# Reading a minibinder interface on the UPF0147 protein ENN26_00125

The binder covers a mostly helical surface of the UPF0147 protein ENN26_00125 from Thermofilum adornatum, where acidic and basic side chains lie among methionine, leucine and tryptophan. The binder itself is a helical miniprotein of 73 residues. All structures and binding effects described here are computed estimates, untested by experiment.

Target sequence: MGEVVPQIKNAIELLKQIADDRGVPRNIRRVATESIEVLMNPEMTPGLKAATVISKLDEISMDPNTPLFARTKIWQIVSLLEQVKD

Starting binder sequence: PSLAERLRRAIEAGDLEALASFPSDEEMKEPMAGRLRIYARRALRSGSEEDIRKARRQAESALEHLEYIEANQ

The two are predicted to dock like this:
């Protein structure tokens, strides 16, 4: 359970792009930052990390105020995290 | 008809079964189809207005993206 999960590593990289993008609304950048913190939490299994972040990201992907370019990146991240199993 | 047109027609008709069987990620190469199918299947199982609303919102979100992709082909 301490091994690196490539899908989580890649998800963190994409989330950082959202978190650092000033063209993304502040509330969405905050969700990205919080998601990174979840994915880096050593007290959670990879599957729990992924499920928690997927739930957060689904909510903002349904939000009409989320710009299209952010939604595309969000769906890419969700796709990566769906591959994570315990 | 294009994937965007098929999705638009399903949304306008309120056709949850069409949404639940929307083309796979492999067929359209886009991960949003999986999210849409999950929400559509949930709405079919529960029948609740909340789940139907969420499925419609996922479908509308996906349609906007698909229209962008098709416009840039």
């Amino acid at each position: 359970m301490g091994e690196v999960v490539p899908q989580i590593k890649n998800a963190i990289e994409l989330l950082k792009q959202i978190a650092d993008d000033r063209g993304v609304p502040r509330n969405i950048r905050r969700v990205a930052t919080e998601s990174i913190e979840v994915l880096m939490n050593p007290e959670m299994t990879p599957g729990l990390k992924a499920a928690t972040v997927i739930s957060k990201l689904d909510e903002i992907s349904m939000d009409p105020n989320t710009p299209l370019f952010a939604r595309t990146k969000i769906w890419q991240i969700v796709s990566l995290l769906e591959q994570v199993k315990d | 008809p294009s994937l965007a047109e098929r999705l638009r027609r399903a949304i306008e008709a309120g056709d949850l079964e069409a949404l639940a069987s929307f083309p796979s990620d492999e067929e359209m190469k886009e991960p949003m189809a999986g999210r849409l199918r999950i929400y559509a299947r949930r709405a079919l199982r529960s029948g609740s207005e909340e789940d139907i609303r969420k499925a419609r919102r996922q479908a509308e979100s996906a349609l906007e993206h698909l229209e962008y992709i098709e416009a840039n082909q």

The binder meets this surface with its third and fourth helices. Substitutions are always in the binder, and each variant is compared with the baseline, the best design up to that point.

## 1. Glu12Arg, Tyr39Leu and Gln58Met

Problem: Binder Glu12, in helix 1, has no lasting target contact. Tyr39, in helix 3, hydrogen-bonds to target Asp58 and lies against it and Met62. Binder Gln58, in helix 4, hydrogen-bonds to target Ser61 and also touches Met62. How do the three substitutions fare?

Solution: The variant is expected to be a much stronger binder and becomes the baseline. Arg12 makes no steady contact, Leu39 only grazes target Asp58, and Met58 rests against target Asp58, Met62 and Trp75. A flexible nonpolar chain plausibly suits the space between methionine and tryptophan, though no single substitution can be credited.

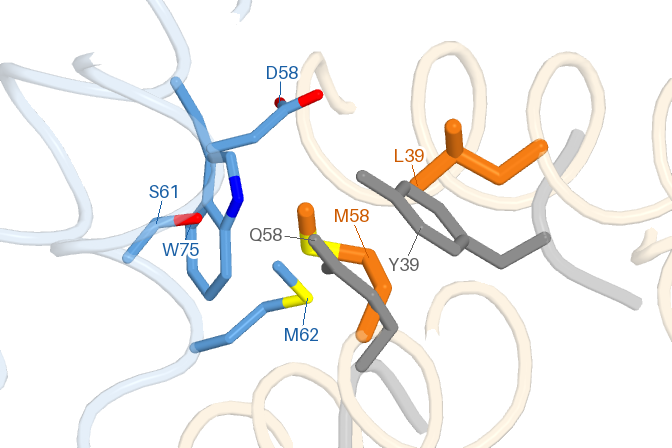
Gln58Met and Tyr39Leu, with old side chains gray, new ones orange, and target Asp58, Ser61, Met62 and Trp75 blue. Throughout, dashed lines are the polar contacts of just the one model drawn; the text goes by what most predictions agree on, which may be fewer bonds.

## 2. Arg35Gln

Problem: Binder Arg35, in helix 3, forms salt bridges with target Asp58 and Glu82 and leans on Val78. What happens with glutamine here?

Solution: The substitution is predicted to destabilize the complex greatly, and modeling finds no reliable binding arrangement. Shorter and uncharged, glutamine probably cannot replace arginine between two carboxylates.

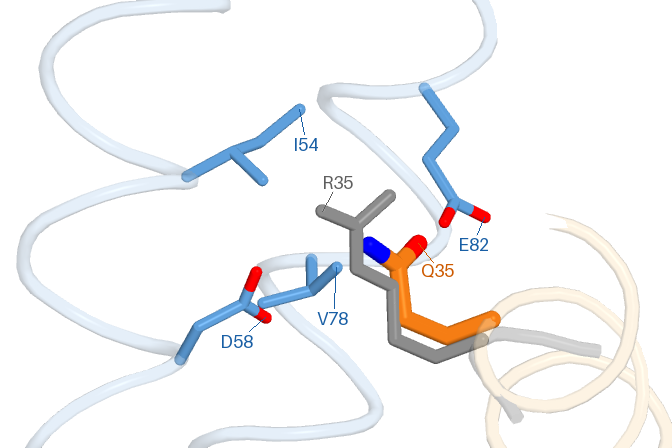
Arg35Gln laid onto the baseline pose, with target Ile54, Asp58, Val78 and Glu82.

## 3. Pro31Ala, Ile38Ser and Met58Phe

Problem: In binder helix 3, Pro31 touches target Trp75, Gln76 and Ser79, and Ile38 touches Glu82. Binder Met58 contacts target Asp58, Met62 and Trp75. What follows from shrinking the first two and making the third aromatic?

Solution: A far weaker binder is expected, with no trustworthy placement on the target. Lost packing at 31 and 38 or a rigid ring at 58 could each contribute.

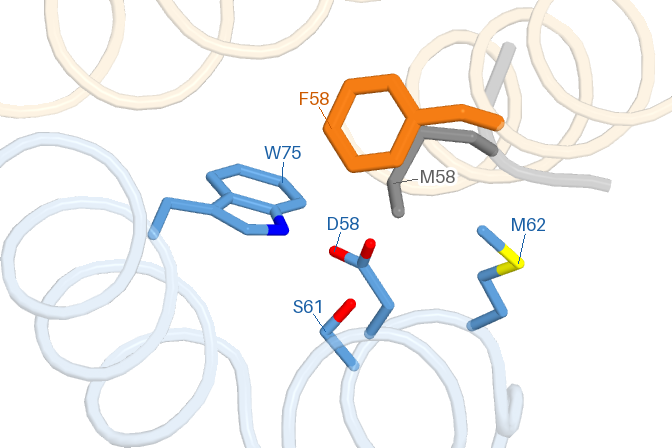
Met58Phe beside target Asp58, Ser61, Met62 and Trp75.

## 4. Arg35Leu, Met58Arg and Glu64Asp

Problem: Binder Arg35 bridges target Asp58 and Glu82, while Met58 lies against target Asp58, Met62 and Trp75. Glu64, in binder helix 4, pairs with target Arg71 and touches Leu68. What is the effect of moving the arginine and shortening the acid?

Solution: The set is expected to hurt badly, leaving the docking uncertain. Losing Arg35 may be enough, as variant 2 suggests, and an arginine in the largely nonpolar setting of position 58 evidently offers no rescue.

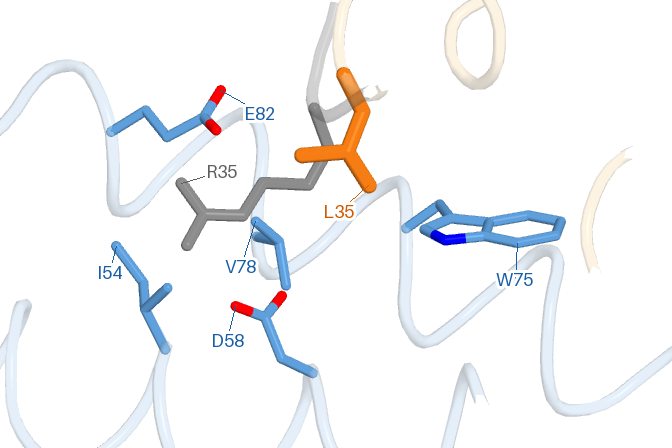
Arg35Leu laid onto the baseline pose, with target Ile54, Asp58, Trp75, Val78 and Glu82.

## 5. Pro31Ile

Problem: Binder Pro31 nestles against target Trp75, Gln76 and Ser79. How does a larger nonpolar residue compare?

Solution: Isoleucine is predicted to destabilize the complex severely, and no dependable pose emerges. Proline's compact ring or its constraint on the backbone probably matters more than hydrophobicity alone.

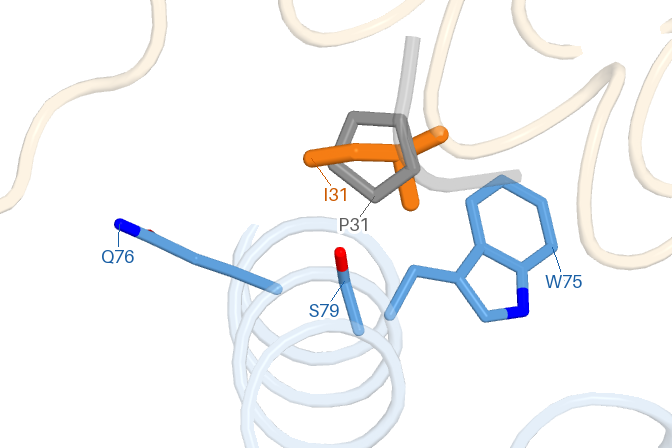
Pro31Ile near target Trp75, Gln76 and Ser79.

## 6. Ser21Glu and His65Phe

Problem: Binder Ser21, in helix 2, makes no steady target contact, and His65, in helix 4, rests on target Trp75. What do these replacements do?

Solution: This variant is expected to be a stronger binder, and both substitutions enter the baseline. Phe65 touches target Thr72 as well as Trp75, while Glu21 stays out of contact. The less polar ring is the likelier cause, although it is not tested alone. The gain comes despite binder Pro31 leaving target Ser79, Met58 leaving target Asp58, and binder Ser61 losing a backbone hydrogen bond to target Arg71.

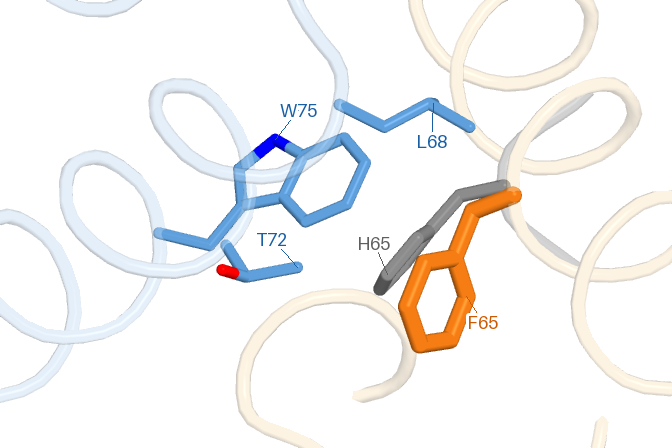
His65Phe with target Leu68, Thr72 and Trp75.

## 7. Met58Phe

Problem: Binder Met58 now sits against target Met62 and Trp75. How does phenylalanine do on its own?

Solution: It is expected to hurt, so methionine stays. Phe58 touches the same two residues, and binder Ser61 regains its backbone hydrogen bond to target Arg71. The contacts therefore do not explain the decline, but a stiff ring may fit less comfortably than a flexible chain.

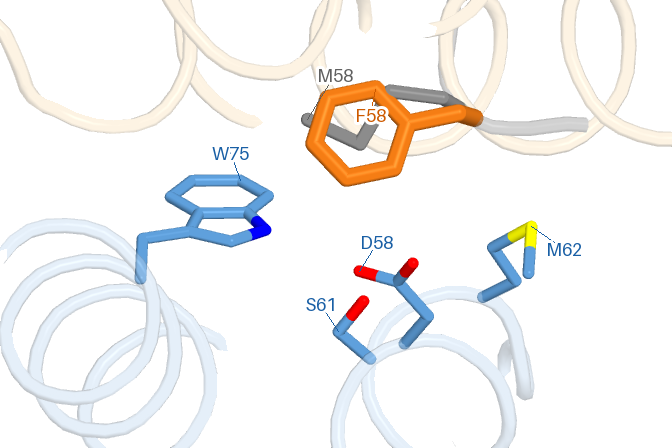
Met58Phe among target Asp58, Ser61, Met62 and Trp75.

## 8. Met58Gln and Phe65His

Problem: Binder Met58 contacts target Met62 and Trp75, and Phe65 contacts target Thr72 and Trp75. What results from restoring both starting residues?

Solution: The variant is expected to be a much weaker binder, and its position on the target is unresolved. Both side chains become more polar beside the tryptophan, which probably costs packing. The starting design docks with this same pair, so context, perhaps the absence of Tyr39, also seems to matter.

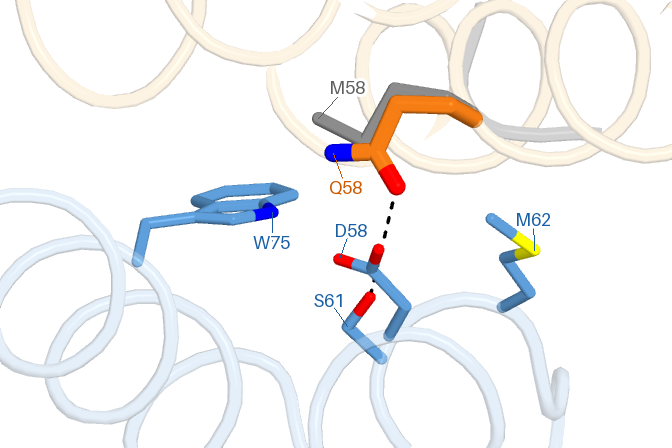
Met58Gln with target Asp58, Ser61, Met62 and Trp75.

## 9. Lys54Val and Met58Leu

Problem: In binder helix 4, Lys54 touches target Met62, and Met58 touches both Met62 and Trp75. How do two branched nonpolar residues perform?

Solution: Together they are predicted to destabilize the complex markedly. Both still touch target Met62, but Leu58 misses Trp75, and binder Arg57 loses a salt bridge with target Glu59. Shorter reach at 58 and less positive charge near the target's acids are both plausible causes.

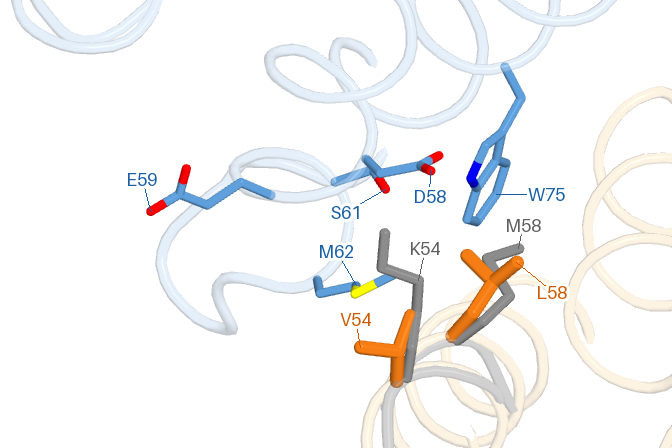
Met58Leu and Lys54Val with target Asp58, Glu59, Ser61, Met62 and Trp75.

## 10. Pro31Leu and Met32Tyr

Problem: Binder Pro31 lies against target Trp75 and Gln76, and its neighbor Met32 also touches Trp75. What does extra bulk do here?

Solution: It is expected to hurt greatly, and no convincing complex forms in the model. As in variant 5, losing proline may suffice, so the effect of tyrosine is unknown.

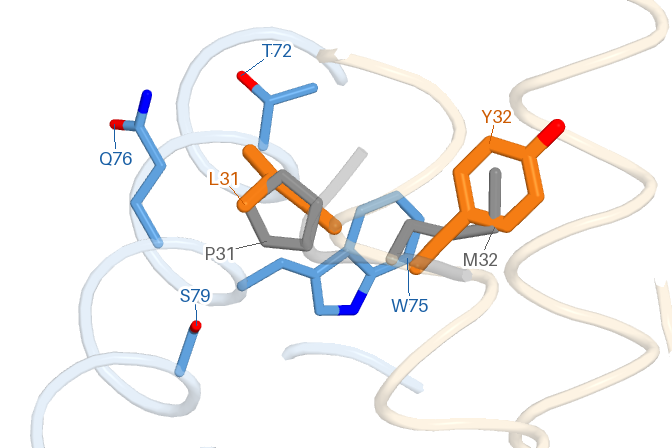
Pro31Leu and Met32Tyr beside target Thr72, Trp75, Gln76 and Ser79.

## 11. Ile38Ser, Ala62Leu and Glu64Asn

Problem: Binder Ile38 touches target Glu82. In binder helix 4, Ala62 just brushes target Trp75, and Glu64 contacts target Leu68 and pairs with Arg71. How does this combination fare?

Solution: The result is expected to be a far weaker binder, without a well-defined pose. Leucine might crowd the tryptophan, serine offers less packing, and asparagine cannot form a salt bridge, but their shares cannot be separated.

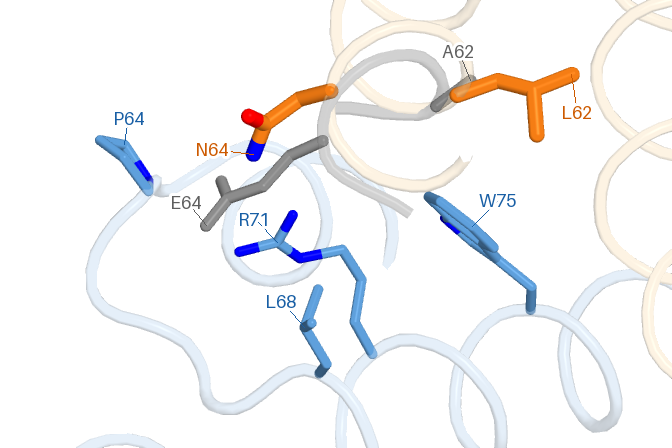
Glu64Asn and Ala62Leu with target Pro64, Leu68, Arg71 and Trp75.

## 12. Arg42Gln and Ser61Met

Problem: Binder Arg42, in helix 3, skims target Glu82. Binder Ser61, in helix 4, hydrogen-bonds to target Arg71 and the backbone of target Ser61. What happens when both change?

Solution: Strong destabilization of the complex is predicted, and the binder has no reliable placement. Methionine probably crowds a tight polar site while giving up the hydroxyl's bonds, though the lost charge at 42 may contribute.

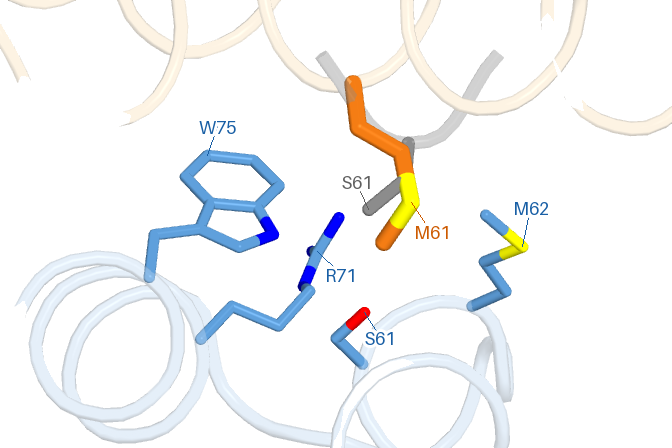
Ser61Met near target Ser61, Met62, Arg71 and Trp75.

## 13. Ile52Val

Problem: Binder Ile52, in helix 4, has no persistent contact with the target. What does trimming one carbon do?

Solution: The trim is expected to help substantially, and Val52 joins the baseline. Valine also stays clear of the target, so contacts give no explanation. Altered packing among the binder's own helices is one possibility.

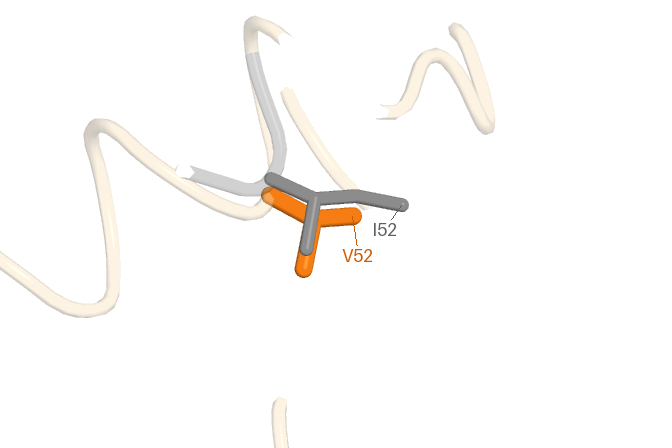
Ile52Val, with no target residue near enough to be drawn.

## 14. Arg8Ala, Met28Ile and Phe65Tyr

Problem: Binder Arg8, in helix 1, and Met28, in helix 3, make no steady target contacts, while Phe65 rests on target Thr72 and Trp75. What is the combined effect?

Solution: This variant is expected to be a weaker binder. Tyr65 keeps both partners, Ala8 and Ile28 remain out of contact, and binder Met58 gains contact with target Asp58. The contacts leave the loss unexplained; either the added hydroxyl or the other substitutions could be responsible.

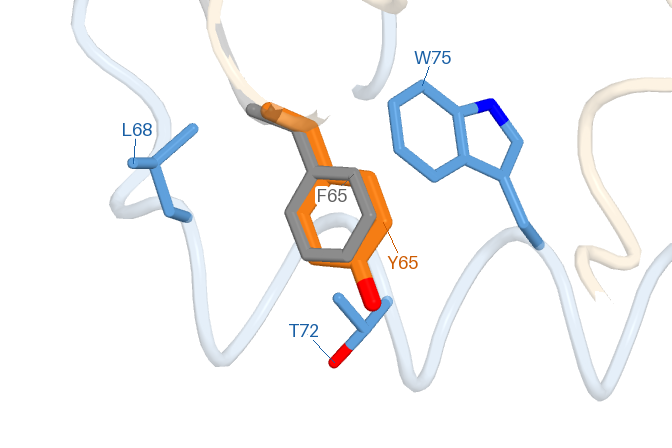
Phe65Tyr with target Leu68, Thr72 and Trp75.

## 15. Met28Gly and Lys29Leu

Problem: Neither Met28 nor Lys29, in binder helix 3, touches the target consistently. How does replacing them affect the complex?

Solution: Predicted stability is essentially unchanged, and the baseline stands. Neither new residue engages the target, although binder Phe65 picks up target Leu68. These positions appear tolerant of this pair.

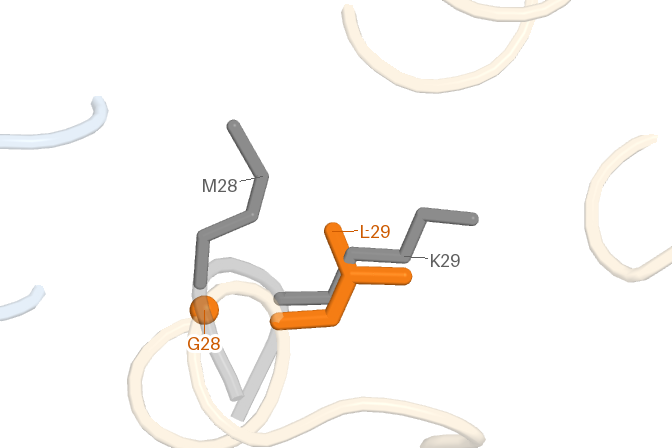
Met28Gly and Lys29Leu, with no target residue close enough to show.

## 16. Glu64Leu

Problem: Binder Glu64 forms a salt bridge with target Arg71 and lies against Leu68. What follows from a nonpolar replacement?

Solution: It is expected neither to help nor to hurt appreciably, so Glu64 is retained. Leu64 only grazes those two residues. Elsewhere, binder Arg35 gains contact with target Trp75, Arg42 pairs with target Glu82, and Met58 touches target Asp58, perhaps compensating. The bridge to Arg71 seems dispensable, making it a doubtful explanation for variants 4 and 11.

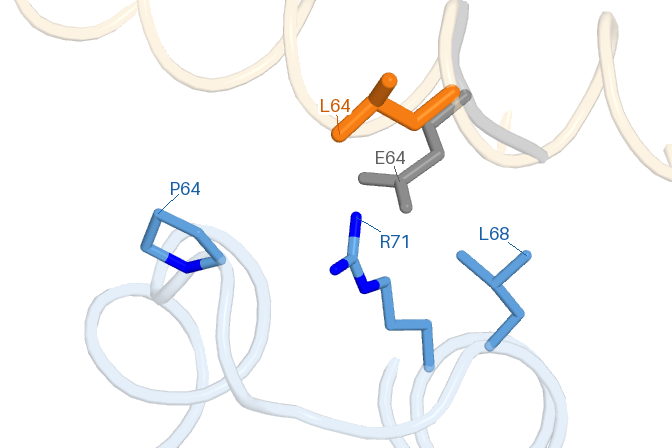
Glu64Leu beside target Pro64, Leu68 and Arg71.

## The resulting design

The best design is variant 13, carrying Glu12Arg, Ser21Glu, Tyr39Leu, Ile52Val, Gln58Met and His65Phe. Its interface is modeled with confidence, and it is expected to be a much stronger binder than the starting design.

Final binder sequence: PSLAERLRRAIRAGDLEALAEFPSDEEMKEPMAGRLRILARRALRSGSEEDVRKARRMAESALEFLEYIEANQ

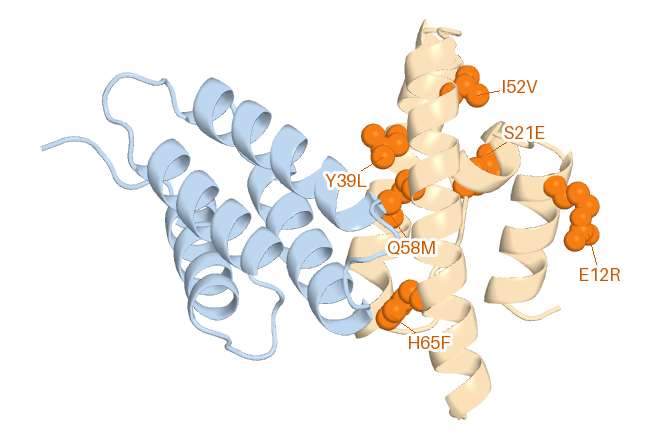
The final complex, with the target pale blue, the binder pale orange, and side chains that differ from the start as orange spheres.

## What this target wants

The predictions favor nonpolar cover around target Trp75, supplied by binder Pro31, Met32, Met58 and Phe65. Shape matters: compact proline suits position 31, flexible methionine suits 58, where it also reaches target Met62, and phenylalanine appears to suit 65.

They also favor positive charge facing the target's acids, most clearly binder Arg35 between Asp58 and Glu82. Binder Lys54 and Arg57 add salt bridges to target Asp58 and Glu59. Binder Ser61 appears to need its small hydrogen-bonding side chain, whereas position 64 accepts glutamate or leucine. Away from the interface, valine is preferred to isoleucine at 52.

The models argue against removing Arg35, replacing Pro31, or putting a ring at 58. Polar residues at 58 and 65, serine at 38, and bulk at 61 or 62 also warrant caution, although those substitutions are made only in combination.